# Nanobody substitutions against a bacterial BolA family transcriptional regulator

Target, a BolA family transcriptional regulator: MNNYLNEIKKKISNKFDTEEVTIIDNSHKHQNHKTFKNNSYHLELRIKSDYLNGLPRIDAQKEIYKLLQEDLKSKIHALKITII

Starting nanobody, numbered sequentially: QVKLEESGGGSVQAGGSLRLSCAASGHISDDYLMGWFRQVPGKEREGVARIISDDGNTWYADSVRDRFTISQDNAKNTVYLQMNSLKLEDTAIYYCTLLGLWITAEGVPEEVWGQGTQVTVSS

This is the structural model for those sequences.
């Protein structure tokens, strides 16, 4: 896992107080078709969190959006979220 | 615009069964969550069951676990709720919901709700 993805993992772990965060990087599947920028990420996050599971799903997605808002404007193109 | 069409509600005696269906149409993302909430008049809506389209992961409220089964037909963008061993307390309006799982810089997808279907369980 590269340094940027480790930073994303740490952001999530710290915000939601969980060590069970998995990042699946699907960027290589899309690099050849859509790349106008190097380092545009297409990520799947798997997050184990009792806190997030206690929220309505849309509210959980909004909290993750707020945390990663600047990353979504820069390096992350799309983000799929699974809360376990 | 995504549209949800619910069917299968109605009246049944306690101990009986009903099967709800919900078909999604329109511009549906590849990965979504579909499920049901229910509402008894004068009370808050409660989640009943949901299924994630790509891996089939399910969740059930404790009050319906082992009695209700959610399943999907992804070719039709349709989910089913098999409701067995129905009780008087299962009487409610059942709402189908859909939520896309992908977020981008444009924000999170909006949750889509059906019109609701009445389920009435009598003794």
């Amino acid at each position: 896992m590269n340094n940027y993805l480790n930073e994303i993992k740490k952001k999530i772990s710290n915000k939601f107080d969980t060590e069970e965060v998995t990042i699946i990087d699907n960027s290589h599947k899309h690099q050849n078709h859509k790349t106008f920028k190097n380092n545009s990420y297409h990520l799947e996050l798997r997050i184990k969190s009792d806190y997030l599971n206690g929220l309505p799903r849309i509210d959980a997605q909004k909290e993750i959006y707020k945390l990663l808002q600047e990353d979504l404007k820069s390096k992350i193109h799309a983000l799929k979220i699974t809360i376990i | 615009q995504v549209k949800l069409e619910e069917s299968g509600g109605g009246s049944v005696q306690a101990g009986g069964s009903l099967r709800l269906s919900c078909a999604a149409s329109g511009h549906i993302s590849d990965d979504y969550l579909m499920g049901w909430f229910r509402q008894v008049p004068g009370k808050e809506r409660e989640g009943v069951a949901r299924i994630i389209s790509d891996d089939g992961n399910t969740w059930y409220a404790d009050s319906v676990r082992d009695r209700f089964t959610i399943s999907q037909d992804n070719a039709k963008n349709t989910v089913y709720l098999q409701m067995n061993s129905l009780k008087l307390e299962d009487t409610a309006i059942y709402y189908c919901t859909l939520l896309g799982l992908w977020i981008t810089a444009e924000g999170v997808p909006e949750e889509v709700w059906g019109q609701g279907t009445q389920v009435t369980v009598s003794s």

All structures and binding outcomes here come from computer prediction, with nothing measured at the bench.

## P109->W

P109, in the nanobody's CDR3, only grazes target I58 and Q61. Tryptophan is expected to reduce affinity relative to the starting design, which remains the incumbent. The model cannot place this candidate reliably, perhaps because the loop needs proline's stiffness or lacks room for an indole.

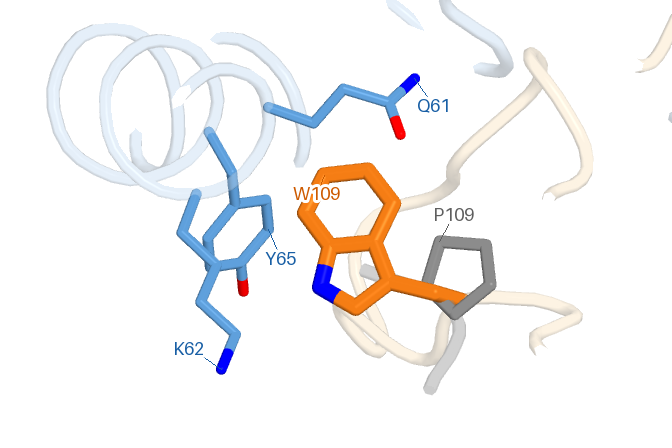
P109->W near target Q61, K62 and Y65, with the old side chain gray, the new one orange and target residues blue. These views use one predicted model apiece and draw its polar contacts as dashes; the discussion ignores those that don't recur across predictions.

## L101->Y

CDR3 residue L101 rests against target K80 and makes a backbone-to-backbone hydrogen bond with target I81. The substitution is a predicted loss, and no dependable binding mode emerges. Leucine's shape may suit this strand pairing in a way that a long, flat ring does not.

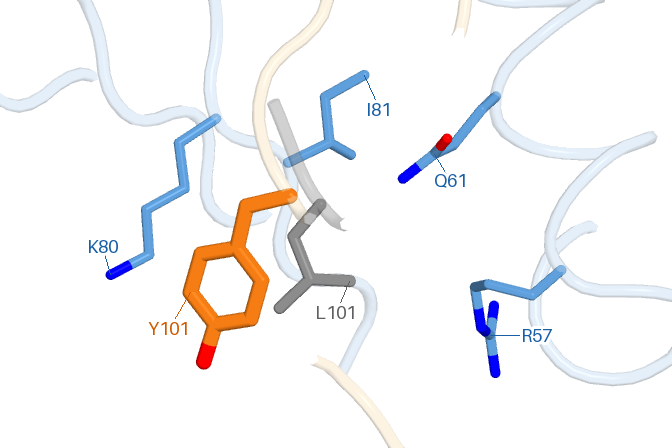
L101->Y with target R57, Q61, K80 and I81.

## I103->D

Further along CDR3, I103 lies against target Q61, Y65 and I81 while its backbone pairs with target L79. Aspartate is disfavored by the calculation. The complex becomes uncertain, plausibly because burying a carboxylate in this largely nonpolar groove costs it water without supplying a counter-charge.

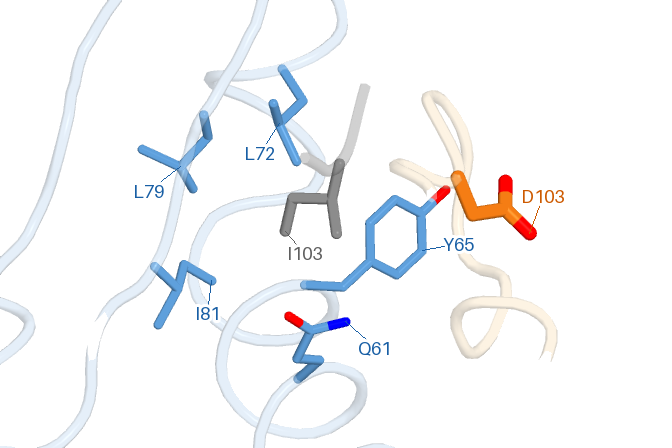
I103->D, overlaid on the earlier pose, with target Q61, Y65, L72, L79 and I81.

## E111->P

E111 in CDR3 makes marginal contact with target I58. With proline, the nanobody is more likely to bind, by the model, and this candidate becomes the incumbent. P111 now sits firmly against I58. Its nonpolar ring is probably a better neighbor for isoleucine than a charged group, and it may also steady the loop.

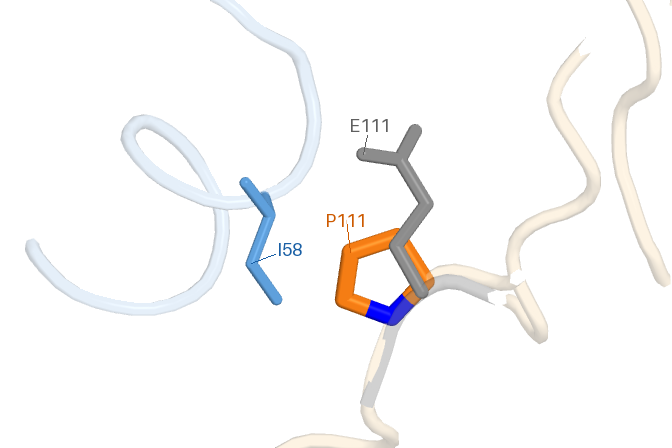
E111->P beside target I58.

## V108->D

V108 in CDR3 covers a helical face formed by target I58, Q61, K62 and Y65. Aspartate is computed to be unfavorable.

D108 hydrogen-bonds to Q61 and still touches Y65, but gives up I58 and K62. Elsewhere, nanobody W113 reaches target I58 and nanobody R50 moves away from the like-charged target R57, while nanobody L99 loses R57 and nanobody A105 loses its hydrogen bond to Y65. The new polar bond apparently cannot pay for the lost packing.

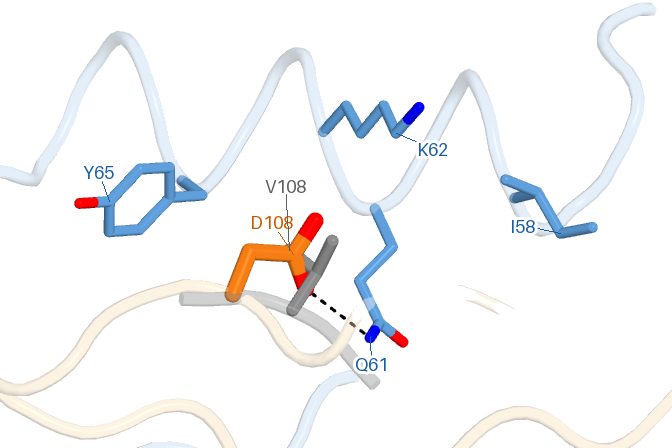
V108->D against target I58, Q61, K62 and Y65.

## V108->F

The same valine, spanning target I58, Q61, K62 and Y65, now becomes aromatic. The result is a large predicted loss, with no trustworthy arrangement of the two proteins. Being hydrophobic is evidently not enough, and the site probably needs a compact side chain too.

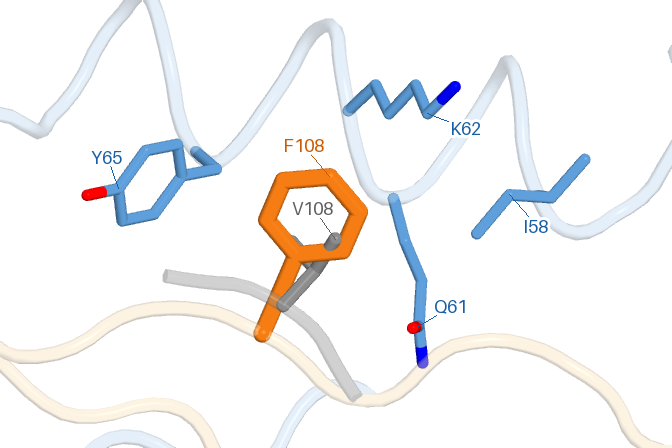
V108->F against target I58, Q61, K62 and Y65.

## N57->I and V108->P

Nanobody N57, in CDR2, has no lasting contact with the target, while V108 lies on the helical patch. The pair is expected to enhance affinity greatly, and both substitutions enter the incumbent.

P108 keeps all four of valine's partners, I57 brushes target R46 and I84, and nanobody R50 gains hydrogen bonds to target N53, including its backbone. Proline may preserve the compact fit while stiffening CDR3, but neither substitution can claim the gain alone.

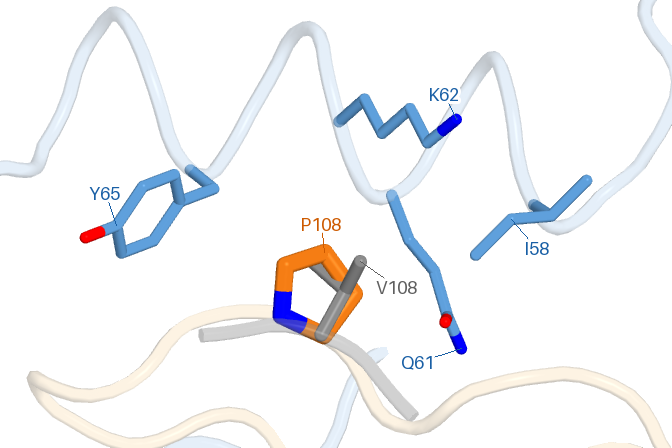
V108->P against target I58, Q61, K62 and Y65.

## G100->Y and G107->K

Of these two CDR3 glycines, G100 hydrogen-bonds through its backbone to target Q61, and G107 just skims target Y65. This candidate is much less likely to bind, by the model.

Y100 loses the hydrogen bond and K107 finds no stable partner. Nanobody A105 and P109 pick up contacts, but L99 loses target R57, P108 loses target Q61, and R50 loses its bond to the target N53 backbone. The loop seems to shift, and either large side chain could be responsible.

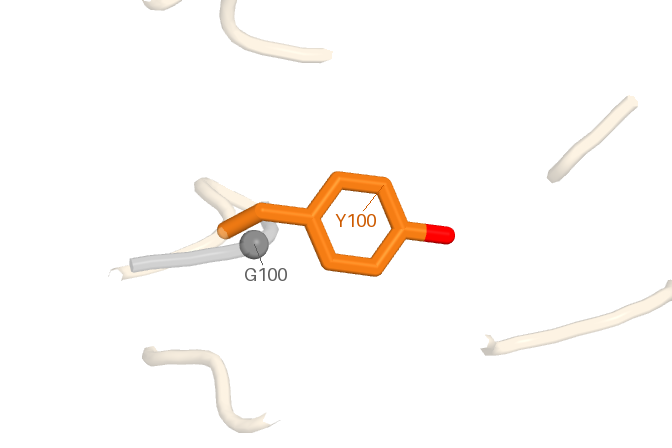
G100->Y, with no target residue near enough to draw.

## I57->N and P111->E

Nanobody I57 lightly touches target R46 and I84, and P111 leans on target I58. Restoring both original residues is strongly disfavored by the calculation.

N57 has no persistent partner and E111 hardly reaches I58. Nanobody R50 also loses its bonds to target N53, and P108 loses target Q61. Since P108 is still present, it appears to need at least one of the other two substitutions to match the incumbent.

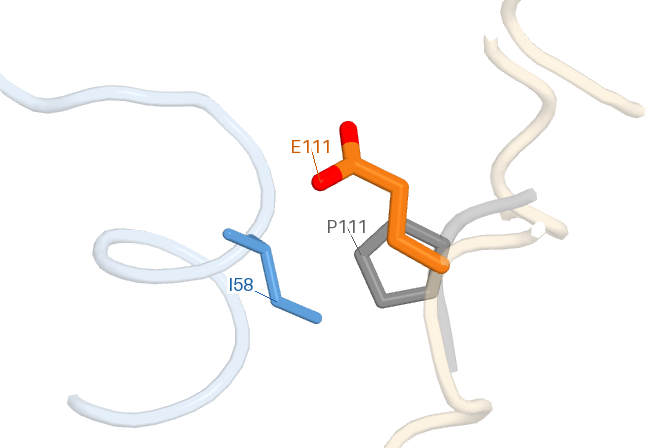
P111->E beside target I58.

## S29->P

S29 in CDR1 makes no consistent target contact. Predicted binding is essentially unchanged, so the incumbent keeps serine. Proline does not engage the target either, which probably explains the indifference.

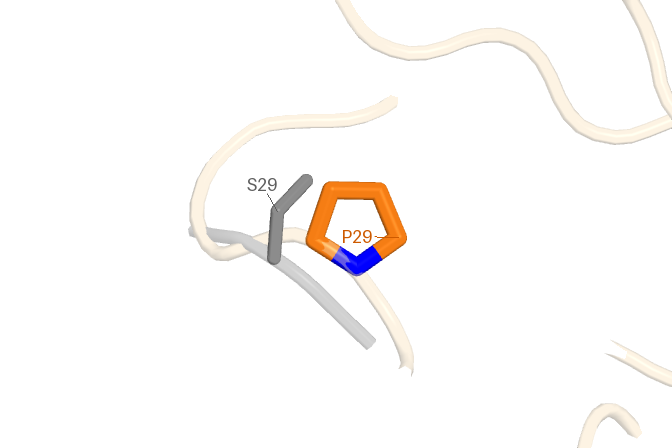
S29->P, with no target residue close enough to show.

## I103->R and T104->V

In the incumbent's CDR3, I103 nestles among target Y65, L72 and I81 and pairs with the target L79 backbone, while T104 touches target A78. Together the substitutions are computed to be highly unfavorable, and the model settles on no clear complex. A charge in the nonpolar groove is a reasonable suspect, as with aspartate, though V104 may contribute.

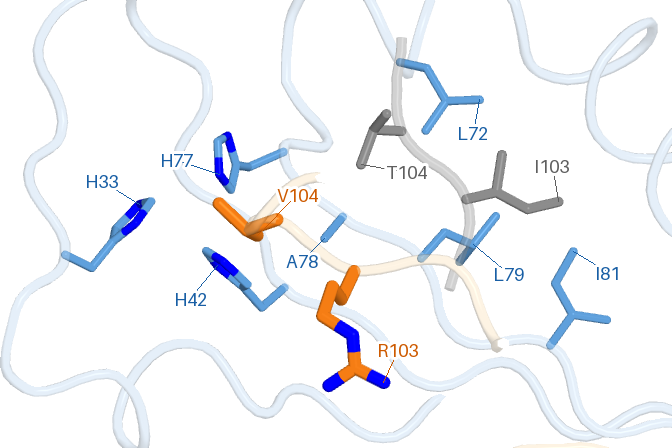
I103->R and T104->V, overlaid on the earlier pose, with target H33, H42, L72, H77, A78, L79 and I81.

## L101->V

L101 still contacts target K80 and pairs with the target I81 backbone. Valine is expected to reduce affinity sharply.

V101 keeps K80 but loses the backbone bond. Nanobody D31 also stops pressing against K80, and R50 lets go of target N53. A shorter side chain that branches next to the backbone may disturb how the whole nanobody sits.

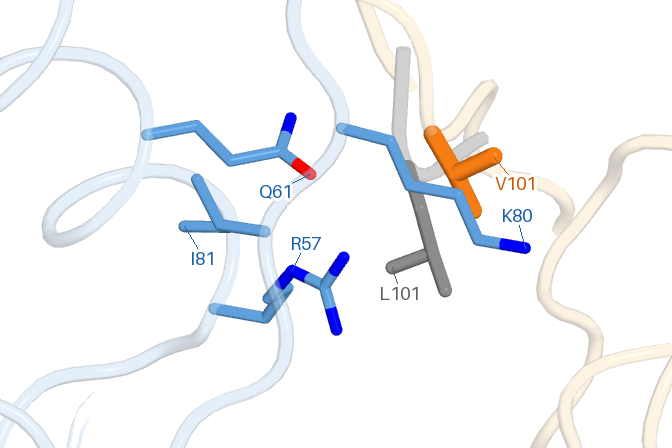
L101->V with target R57, Q61, K80 and I81.

## L101->T

The leucine beside target K80 and I81 now becomes threonine, a polar residue shaped like valine. This brings a large predicted loss and leaves the binding mode unresolved. With tyrosine and valine also disfavored, the position seems to depend on leucine's particular length and branching.

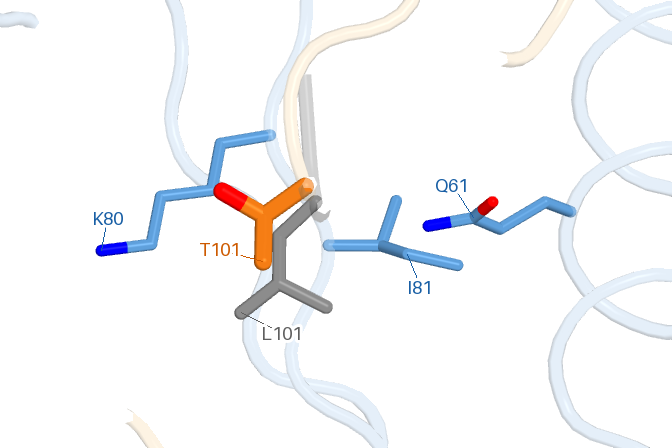
L101->T with target Q61, K80 and I81.

## I52->W

I52 in CDR2 sits just within reach of target R57, T82 and I83. The calculation strongly disfavors tryptophan and yields no reliable placement. A light contact need not mean spare room, and the indole may crowd the target or the nanobody's own loops.

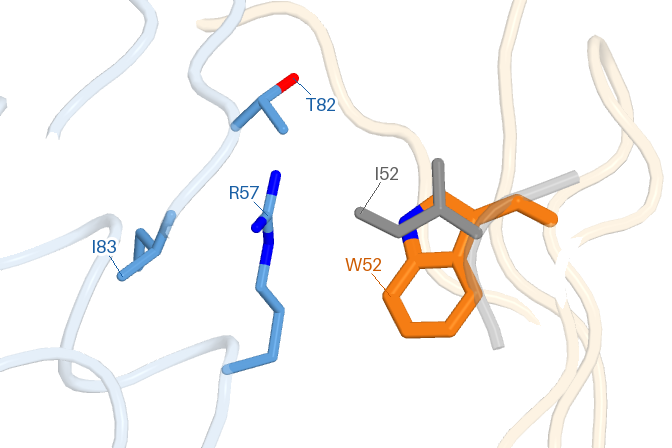
I52->W near target R57, T82 and I83.

## G100->S

G100 in CDR3 contributes its backbone hydrogen bond to target Q61. With serine the nanobody is about as likely to bind, by the model, and glycine stays. S100 keeps the bond, suggesting that a small side chain is tolerated here but adds little.

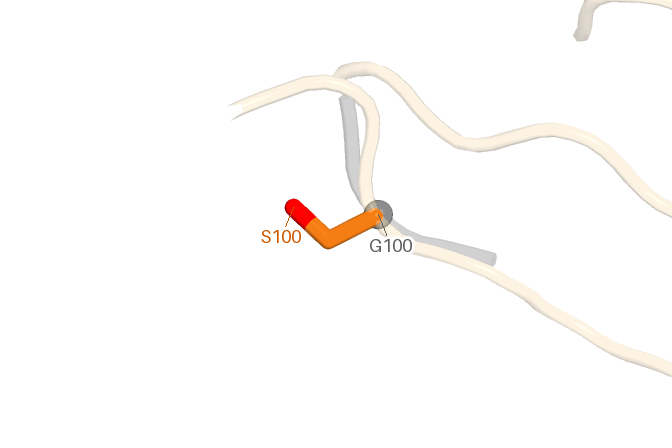
G100->S, with no target residue within drawing range.

## L33->V

L33 in CDR1 lies against target R57. Valine gives a predicted gain and is carried into the incumbent. V33 touches the same arginine, so the contacts do not explain the improvement.

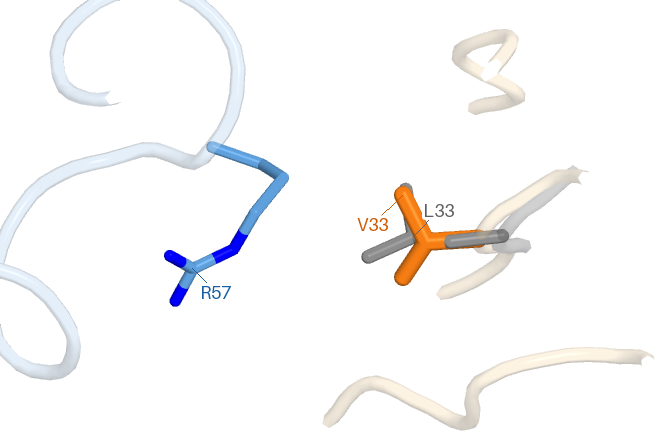
L33->V beside target R57.

## P111->Y

P111 supplies CDR3's small nonpolar contact with target I58. Tyrosine makes binding far less likely, by the model, and the complex is poorly defined. Proline's compactness and backbone restraint, which both tyrosine and glutamate lack, may be what this position needs.

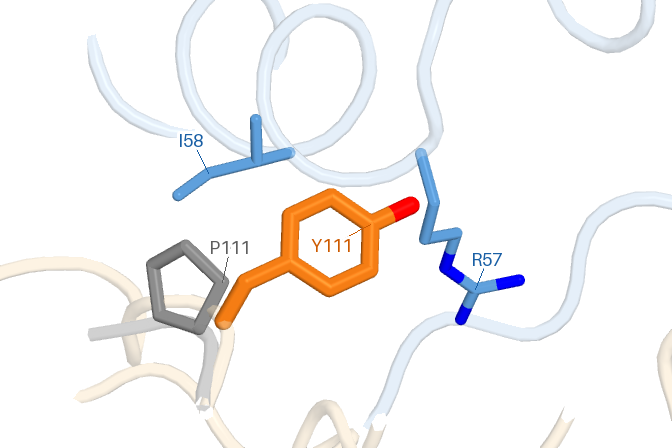
P111->Y near target R57 and I58.

## I57->T and W102->I

Nanobody I57 grazes target R46 and I84, while W102 in CDR3 stretches across target A78, L79 and K80. The combination is computed to be unfavorable.

T57 makes no sustained contact, and I102 keeps only K80. Nanobody I103 gains target Q61, but T104 loses target A78 and A105 loses target K73. Reduced coverage of the strand is a plausible cause, although the two substitutions cannot be separated.

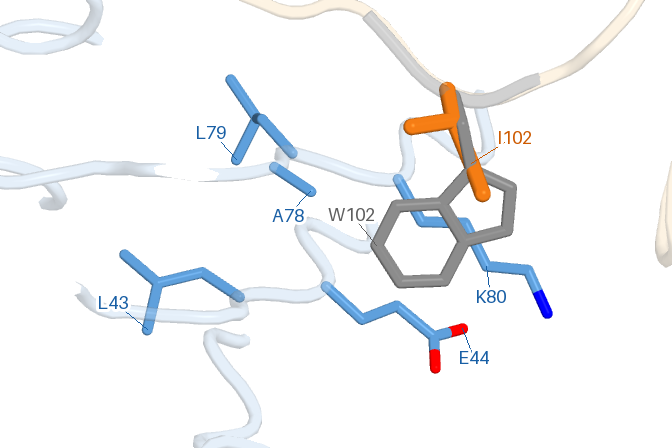
W102->I with target L43, E44, A78, L79 and K80.

## The resulting design

The best design overall carries L33->V, N57->I, V108->P and E111->P. It has a confidently modelled interface and a large predicted gain over the start.

Final nanobody: QVKLEESGGGSVQAGGSLRLSCAASGHISDDYVMGWFRQVPGKEREGVARIISDDGITWYADSVRDRFTISQDNAKNTVYLQMNSLKLEDTAIYYCTLLGLWITAEGPPEPVWGQGTQVTVSS

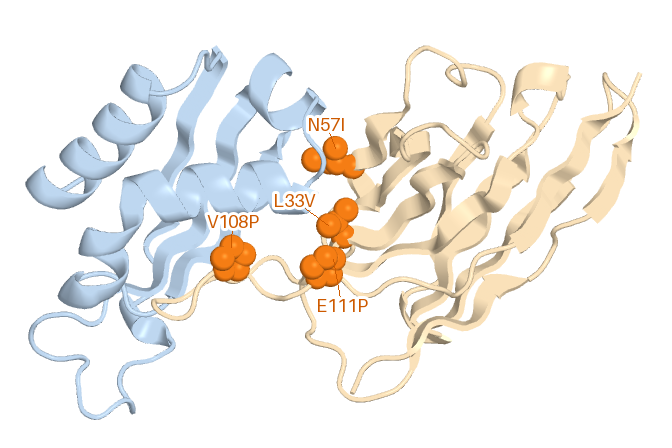
The final complex, with the target pale blue, the nanobody pale orange and the substituted side chains as orange spheres.

## What this target wants from a binder

The predictions favor a CDR3 that pairs with the target's L79 to I81 strand and covers the adjacent helix. Along the strand, they favor leucine at nanobody position 101, a nonpolar isoleucine at 103 and, less certainly, a broad aromatic at 102. Against the helix they favor compact nonpolar residues, with proline at 108 and 111, and a small residue at 100 whose backbone bonds to target Q61.

Around that core, nanobody V33 and L99 lie against target R57, and isoleucine at nanobody position 57 is favored in combination with the prolines. The modelled polar anchors are salt bridges from nanobody D31 and D54 to target K80 and from D55 to target R46, plus hydrogen bonds from nanobody R50 to target N53.

The calculations argue against charge at nanobody positions 103 and 108, against shortening or enlarging L101, and against bulky aromatics at 52, 108, 109 and 111.